Changing a nanobody against a GYD family protein

The target was a GYD family protein from Archaea: MFVVLGNWTEQGIKNVKDAPNRAKVAKDMVEKAGGKMQTFYTLGKCDFVSIIELPKEDDVMAILLCLGSMGNVRTITMKAWSESQVAKMLATPHP

The starting nanobody, numbered sequentially along its chain, was: QVQLVESGGGLVQPGGSLRLSCAASGIIFEIFMEGWYRQAPGKQRELVARSIDEAMTEYADSVKGRFTISRDNDKSTVYLQMNSLKPEDTAVYYCNIFALDDTTKRFKFSWGQGTQVTVSS

Every structure and binding outcome described here was predicted by computation, and none was measured.

Design 1. We begin with F32D and F107R, which together were predicted to impair binding severely. In the starting nanobody, Phe32 lay against the target's Met29 and Lys32, while Phe107 touched the target's Met29, Ala33, Asp59 and Ile63. With both rings replaced, no reliable complex emerged. Charged groups probably suited this largely nonpolar patch poorly, and the start remained the working design.

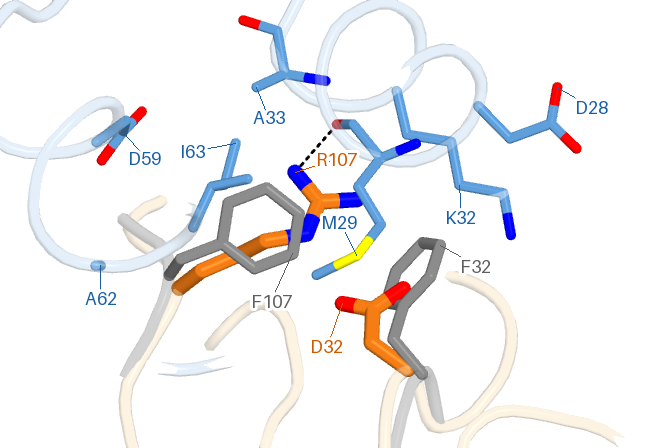
F107R and F32D near target Met29, Lys32, Ala33 and Ile63, with old side chains gray, new ones orange and target residues blue. In every panel, a dashed line is a polar contact in that particular model; some don't hold up in repeat predictions, and the text doesn't count them.

Design 2. With K105L and F109L, the nanobody was predicted to bind far more weakly. Its Lys105 had only grazed the target, whereas its Phe109 had rested on target Leu65 and Cys66. The variant could not be placed with confidence. Losing the broad ring seemed the likelier cause, although the two changes were not separated.

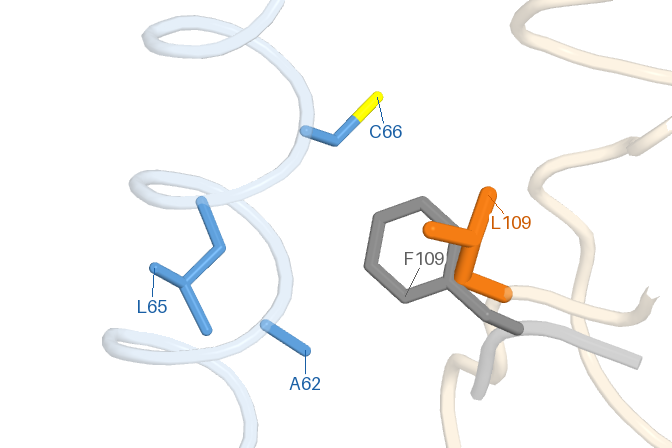
F109L beside target Ala62, Leu65 and Cys66.

Design 3. D53Y and R106Y were predicted to impair binding. Binder position 53 traded a hydrogen bond with target Asn21 for one with Asp28, and now touched Val25 too. The binder's Tyr106 still lay against target Lys56 and Asp58, but a neutral ring could not keep arginine's salt bridge to Asp58. That loss may have outweighed the added contacts.

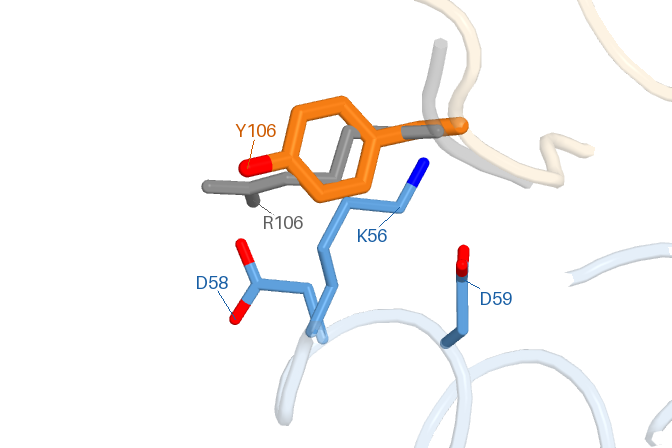
R106Y with target Lys56, Asp58 and Asp59.

Design 4. Next came M33L and I52L, which left predicted binding about the same. Each leucine kept its predecessor's target partners: Cys66 and Met70 for position 33, Val25 and Met70 for position 52. Nearby contacts shifted, and binder Asp53 lost its hydrogen bond to target Asn21. These exchanges between similarly sized nonpolar residues appeared tolerable, but the working design stayed as it was.

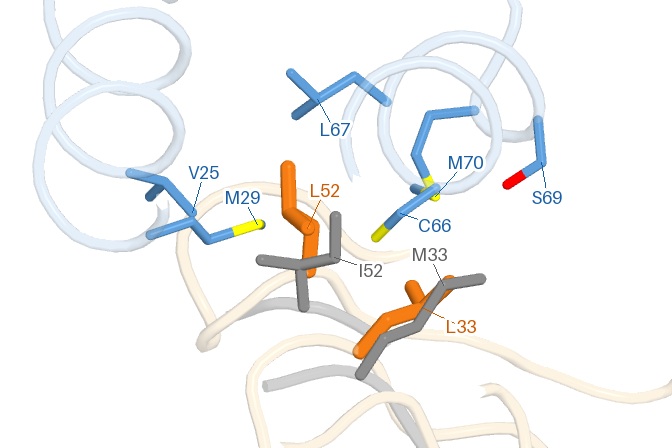
I52L and M33L among target Val25, Cys66, Leu67 and Met70.

Design 5. The design carrying E30D and F98Y was predicted to bind far more weakly. Binder Glu30 had been near the like-charged target Asp28, and binder Phe98 had nestled among target Met29, Ala62, Ile63 and Cys66. No dependable arrangement was found afterwards. Tyrosine added only a hydroxyl, but burying that group without a hydrogen-bond partner could have been costly.

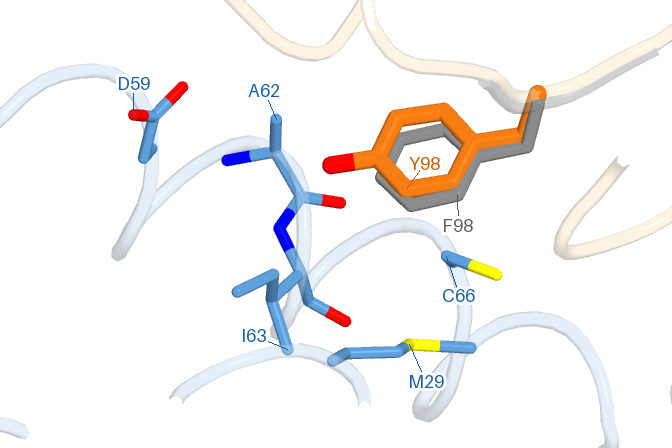
F98Y laid onto the earlier design's pose, with target Met29, Ala62, Ile63 and Cys66.

Design 6. E58Q and L100Y were predicted to improve binding. Binder Glu58 had made no lasting contact, but Gln58 lay against target Met70 and hydrogen-bonded to its backbone, plausibly because an amide can donate a bond that a carboxylate cannot. Binder position 100 moved from target Lys32 to Ala33. Elsewhere, binder Lys105 gained a backbone hydrogen bond to target Lys56, while binder Arg106 lost its salt bridge, which was evidently dispensable here. This became the working design.

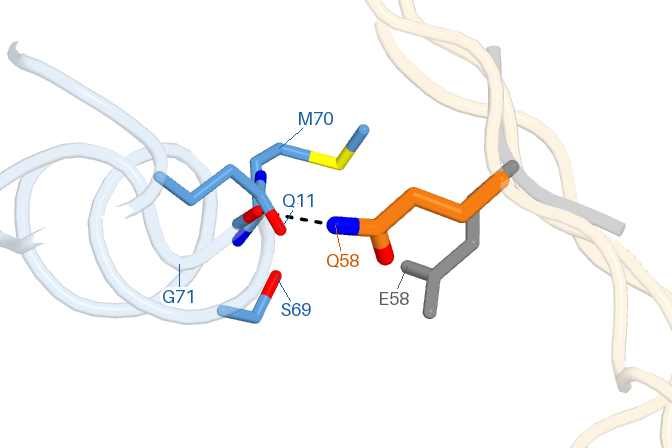
E58Q near target Ser69, Met70 and Gly71.

Design 7. Adding F32N and S51L was predicted to impair binding greatly. The binder's Asn32 still touched target Met29 but no longer reached Lys32, and its Gln58 stopped resting against target Met70. Binder position 51 had no stable target contact before or after. A small polar residue probably replaced the ring poorly, though Leu51 might also have disturbed the nanobody internally.

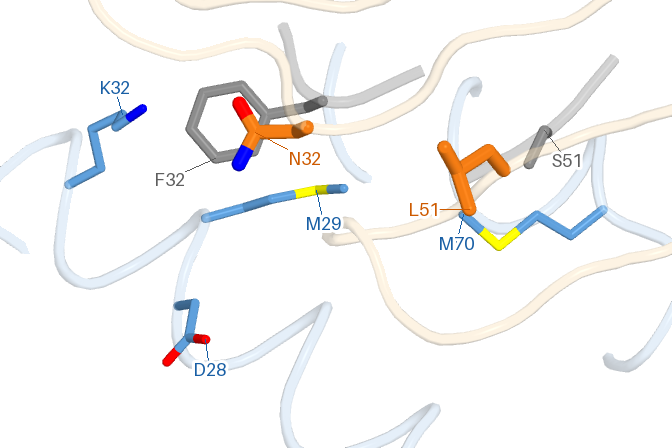
F32N and S51L with target Asp28, Met29, Lys32 and Met70.

Design 8. F29Q with M33Y gave a nanobody predicted to bind more weakly. Where its Phe29 had leaned on target Lys32, Gln29 formed a hydrogen bond. Its Tyr33 kept methionine's contact with target Cys66 and added Met70, while its Arg50 lost some contact with target Ser69. The contacts did not clearly explain the decline, although tyrosine may have been too bulky.

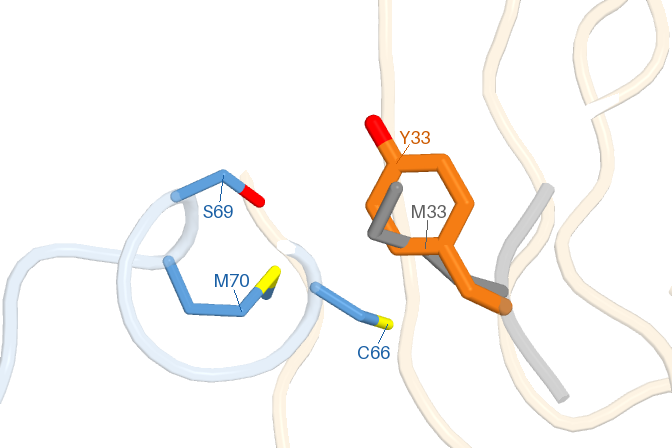
M33Y beside target Cys66, Ser69 and Met70.

Design 9. M33E and F98V were predicted to impair binding heavily. Binder Met33 and Phe98 had both touched target Cys66, with the ring also reaching Met29, Ala62 and Ile63. The new design had no convincing bound position. Placing a charge beside this nonpolar surface and shrinking the residue that covered it could each have done harm.

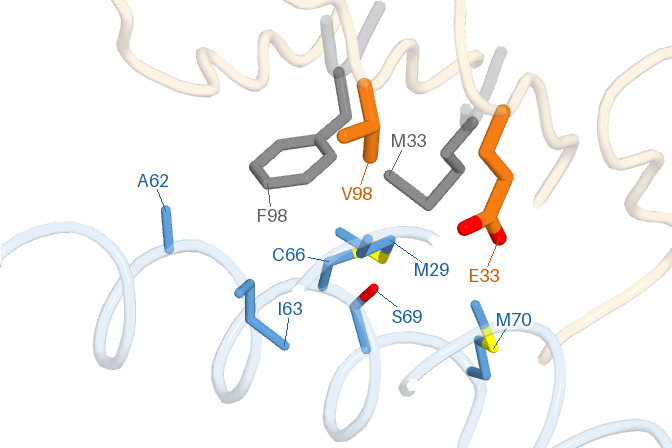
F98V and M33E near target Met29, Ile63, Cys66 and Met70.

Design 10. With F29S and Y100W, predicted binding was essentially unchanged. Binder Ser29 hydrogen-bonded to target Lys32 in place of the ring contact, and binder Trp100 spanned target Lys32 as well as Ala33. Either Phe29 mattered little or the larger tryptophan made up for its loss. Neither change was kept.

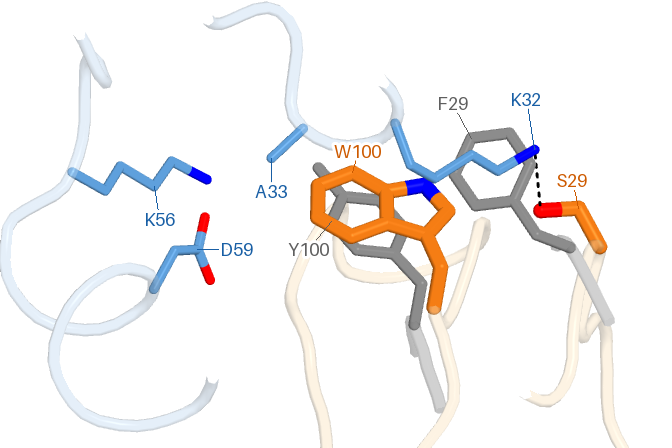
Y100W and F29S with target Lys32, Ala33, Lys56 and Asp59.

Design 11. The nanobody with R50F and F98W was predicted to bind far more weakly. Its Arg50 had hydrogen-bonded to the backbone of target Ser69, something a phenylalanine side chain could not do. Tryptophan, meanwhile, may have overfilled the space around target Ala62 and Cys66. With no trustworthy complex to inspect, both explanations stayed open.

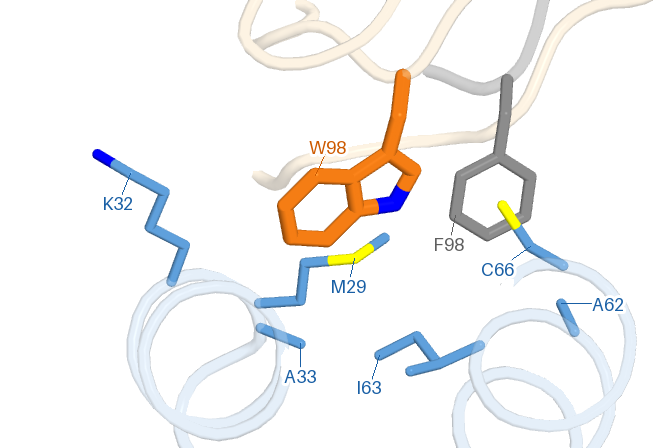
F98W among target Met29, Ala62, Ile63 and Cys66.

Design 12. F98M and F109M were predicted to impair binding sharply. The two binder rings had shared target Cys66 and covered its nonpolar neighbours, and without them the nanobody found no reliable placement. Since methionine is also hydrophobic, the result suggested that at least one position needed the flat, rigid shape of phenylalanine.

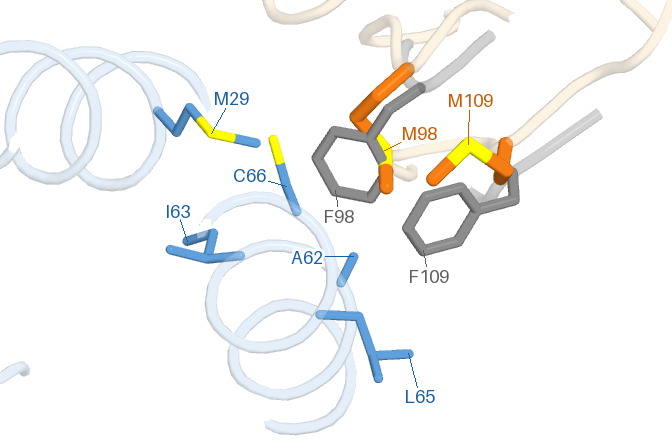
F98M and F109M around target Ala62, Ile63, Leu65 and Cys66.

Design 13. After I52V and Q58R, the design was predicted to bind more weakly. The binder's smaller Val52 still reached target Val25 and Met70. Its Arg58 also stayed against Met70 but lacked glutamine's hydrogen bond to the backbone. The missing bond, or a looser fit around valine, could have accounted for the decline.

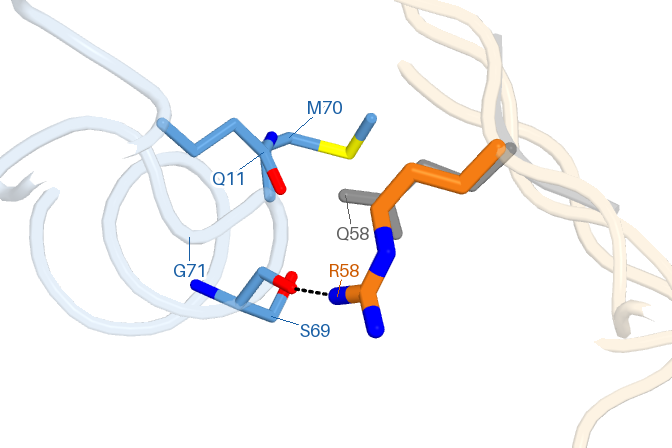
Q58R near target Gln11, Ser69 and Met70.

Design 14. R50K together with F98S was predicted to impair binding severely. No credible complex remained. Serine could have covered little of the target surface from Met29 to Cys66 that the ring had occupied, and lysine may not have reproduced arginine's bond to target Ser69. Binder Phe98 was again a suspect, though again it had not been changed alone.

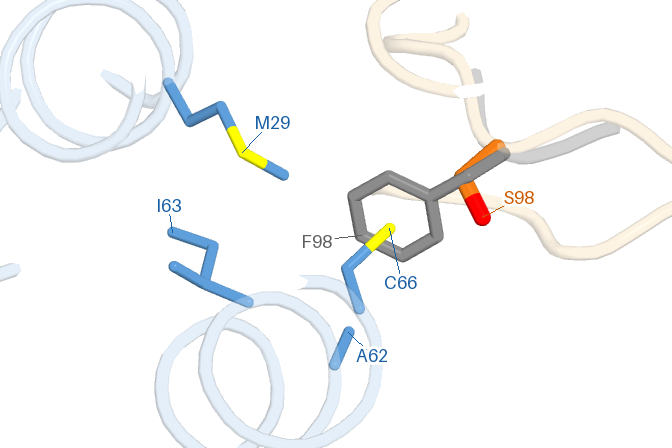
F98S with target Met29, Ala62, Ile63 and Cys66.

Design 15. With M33L and M56E, the nanobody was predicted to bind more tightly. Its Leu33 touched target Met70 as well as Cys66. Its Met56 had lain against target Arg22 and Val25, whereas Glu56 met Met70 and hydrogen-bonded to Asn72. Binder Arg106 also regained its salt bridge to target Asp58. Because M33L had been part of a neutral pair in design 4, glutamate's polar contact seemed the likelier contributor, though the backgrounds differed. Both changes entered the working design.

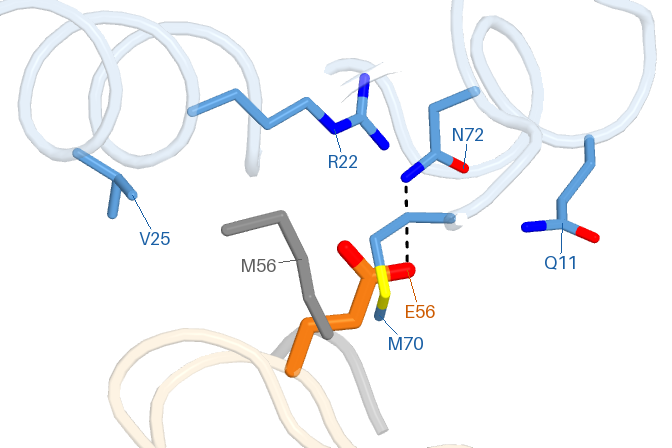
M56E beside target Arg22, Val25, Met70 and Asn72.

Design 16. I52L and E54S were predicted to improve binding. Binder Leu52 kept target Val25 and Met70 and additionally reached Leu67. Binder position 54 made no persistent contact in either form, but the nearby Glu56 gained a salt bridge to target Arg22. Removing a negative charge may have helped the loop settle, and the altered surroundings might explain why I52L had brought no evident gain in design 4. Both changes were carried forward.

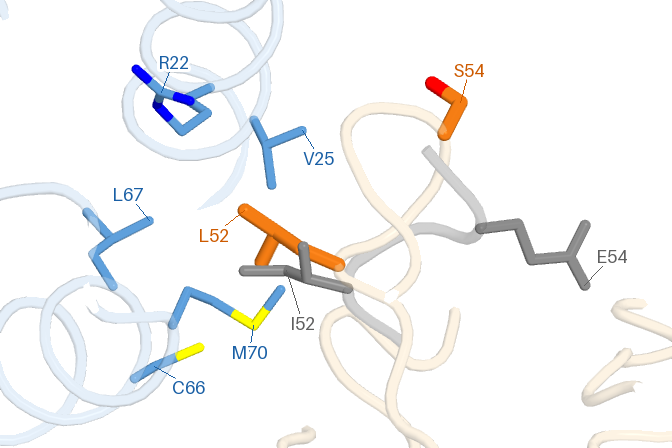
I52L and E54S near target Arg22, Val25, Leu67 and Met70.

Design 17. E30D and A55G made no appreciable difference to predicted binding. Binder Glu30 had formed a salt bridge with target Lys32 while sitting near the like-charged Asp28. The shorter aspartate withdrew from both, so lost attraction and relieved repulsion perhaps cancelled. Binder Gly55 gave up alanine's contact with target Asn21, which binder Ser54 took over. The working design was retained.

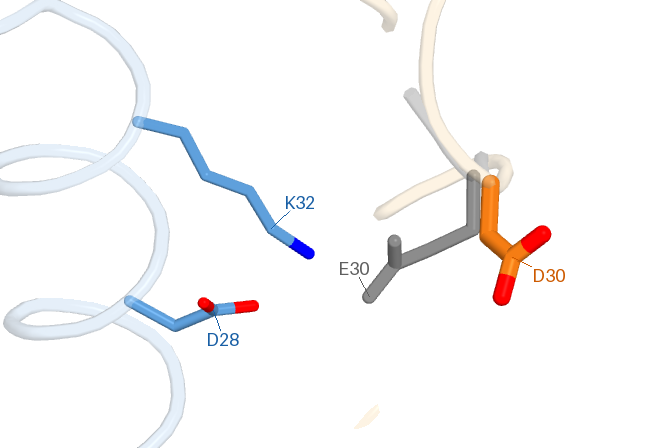
E30D with target Asp28 and Lys32.

Design 18. Q58T and F109I produced a design predicted to bind far more weakly. Binder Thr58 only brushed target Met70, without glutamine's hydrogen bond, and binder Glu56 lost contact with that methionine. The binder's Ile109 no longer held target Leu65 and Cys66. Both shorter, branched side chains apparently lacked the necessary reach.

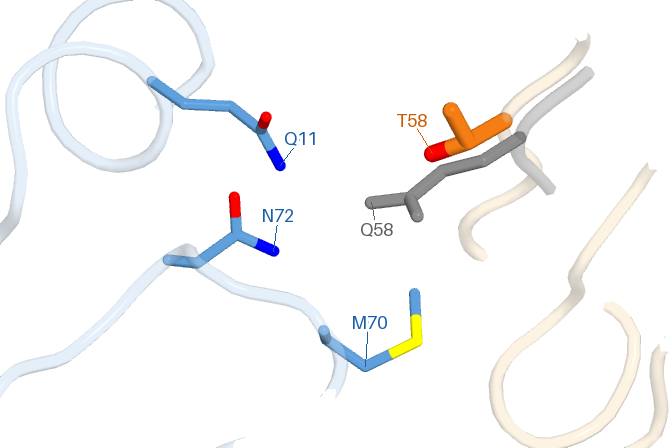
Q58T near target Gln11, Met70 and Asn72.

The best overall was design 16, which carried M33L, I52L, E54S, M56E, E58Q and L100Y. Its interface was modelled with confidence, and it was predicted to bind far more tightly than the start.

Its sequence was: QVQLVESGGGLVQPGGSLRLSCAASGIIFEIFLEGWYRQAPGKQRELVARSLDSAETQYADSVKGRFTISRDNDKSTVYLQMNSLKPEDTAVYYCNIFAYDDTTKRFKFSWGQGTQVTVSS

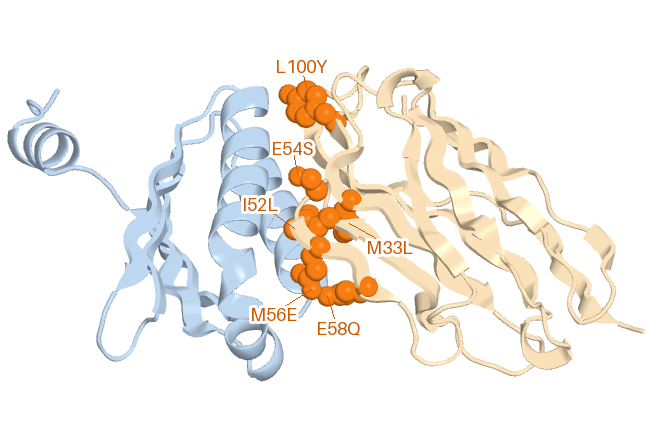
The whole final complex, with the target pale blue, the binder pale orange and side chains that differ from the start as orange spheres.

So what did this target want? The predictions favored phenylalanines at binder positions 32, 98, 107 and 109, covering the helical surface formed by target Met29, Ala33, Ala62, Ile63, Leu65 and Cys66. Every design that replaced one fared far worse, although changes always came in pairs. The case was strongest at position 98, where tyrosine, tryptophan, methionine, valine and serine all accompanied large losses.

Around target Met70, the predictions favored medium-sized nonpolar residues, such as leucine, at binder positions 33 and 52, bordered by polar side chains with specific partners. These were binder Arg50 and Gln58 for the backbone of target Ser69 and Met70, and binder Glu56 for target Arg22 and Asn72. Binder positions 29, 30, 55 and 100 appeared more forgiving.

The predictions argued against putting charge on the nonpolar patch, reshaping the central rings, or giving up the hydrogen bond from binder Gln58 to the target's backbone.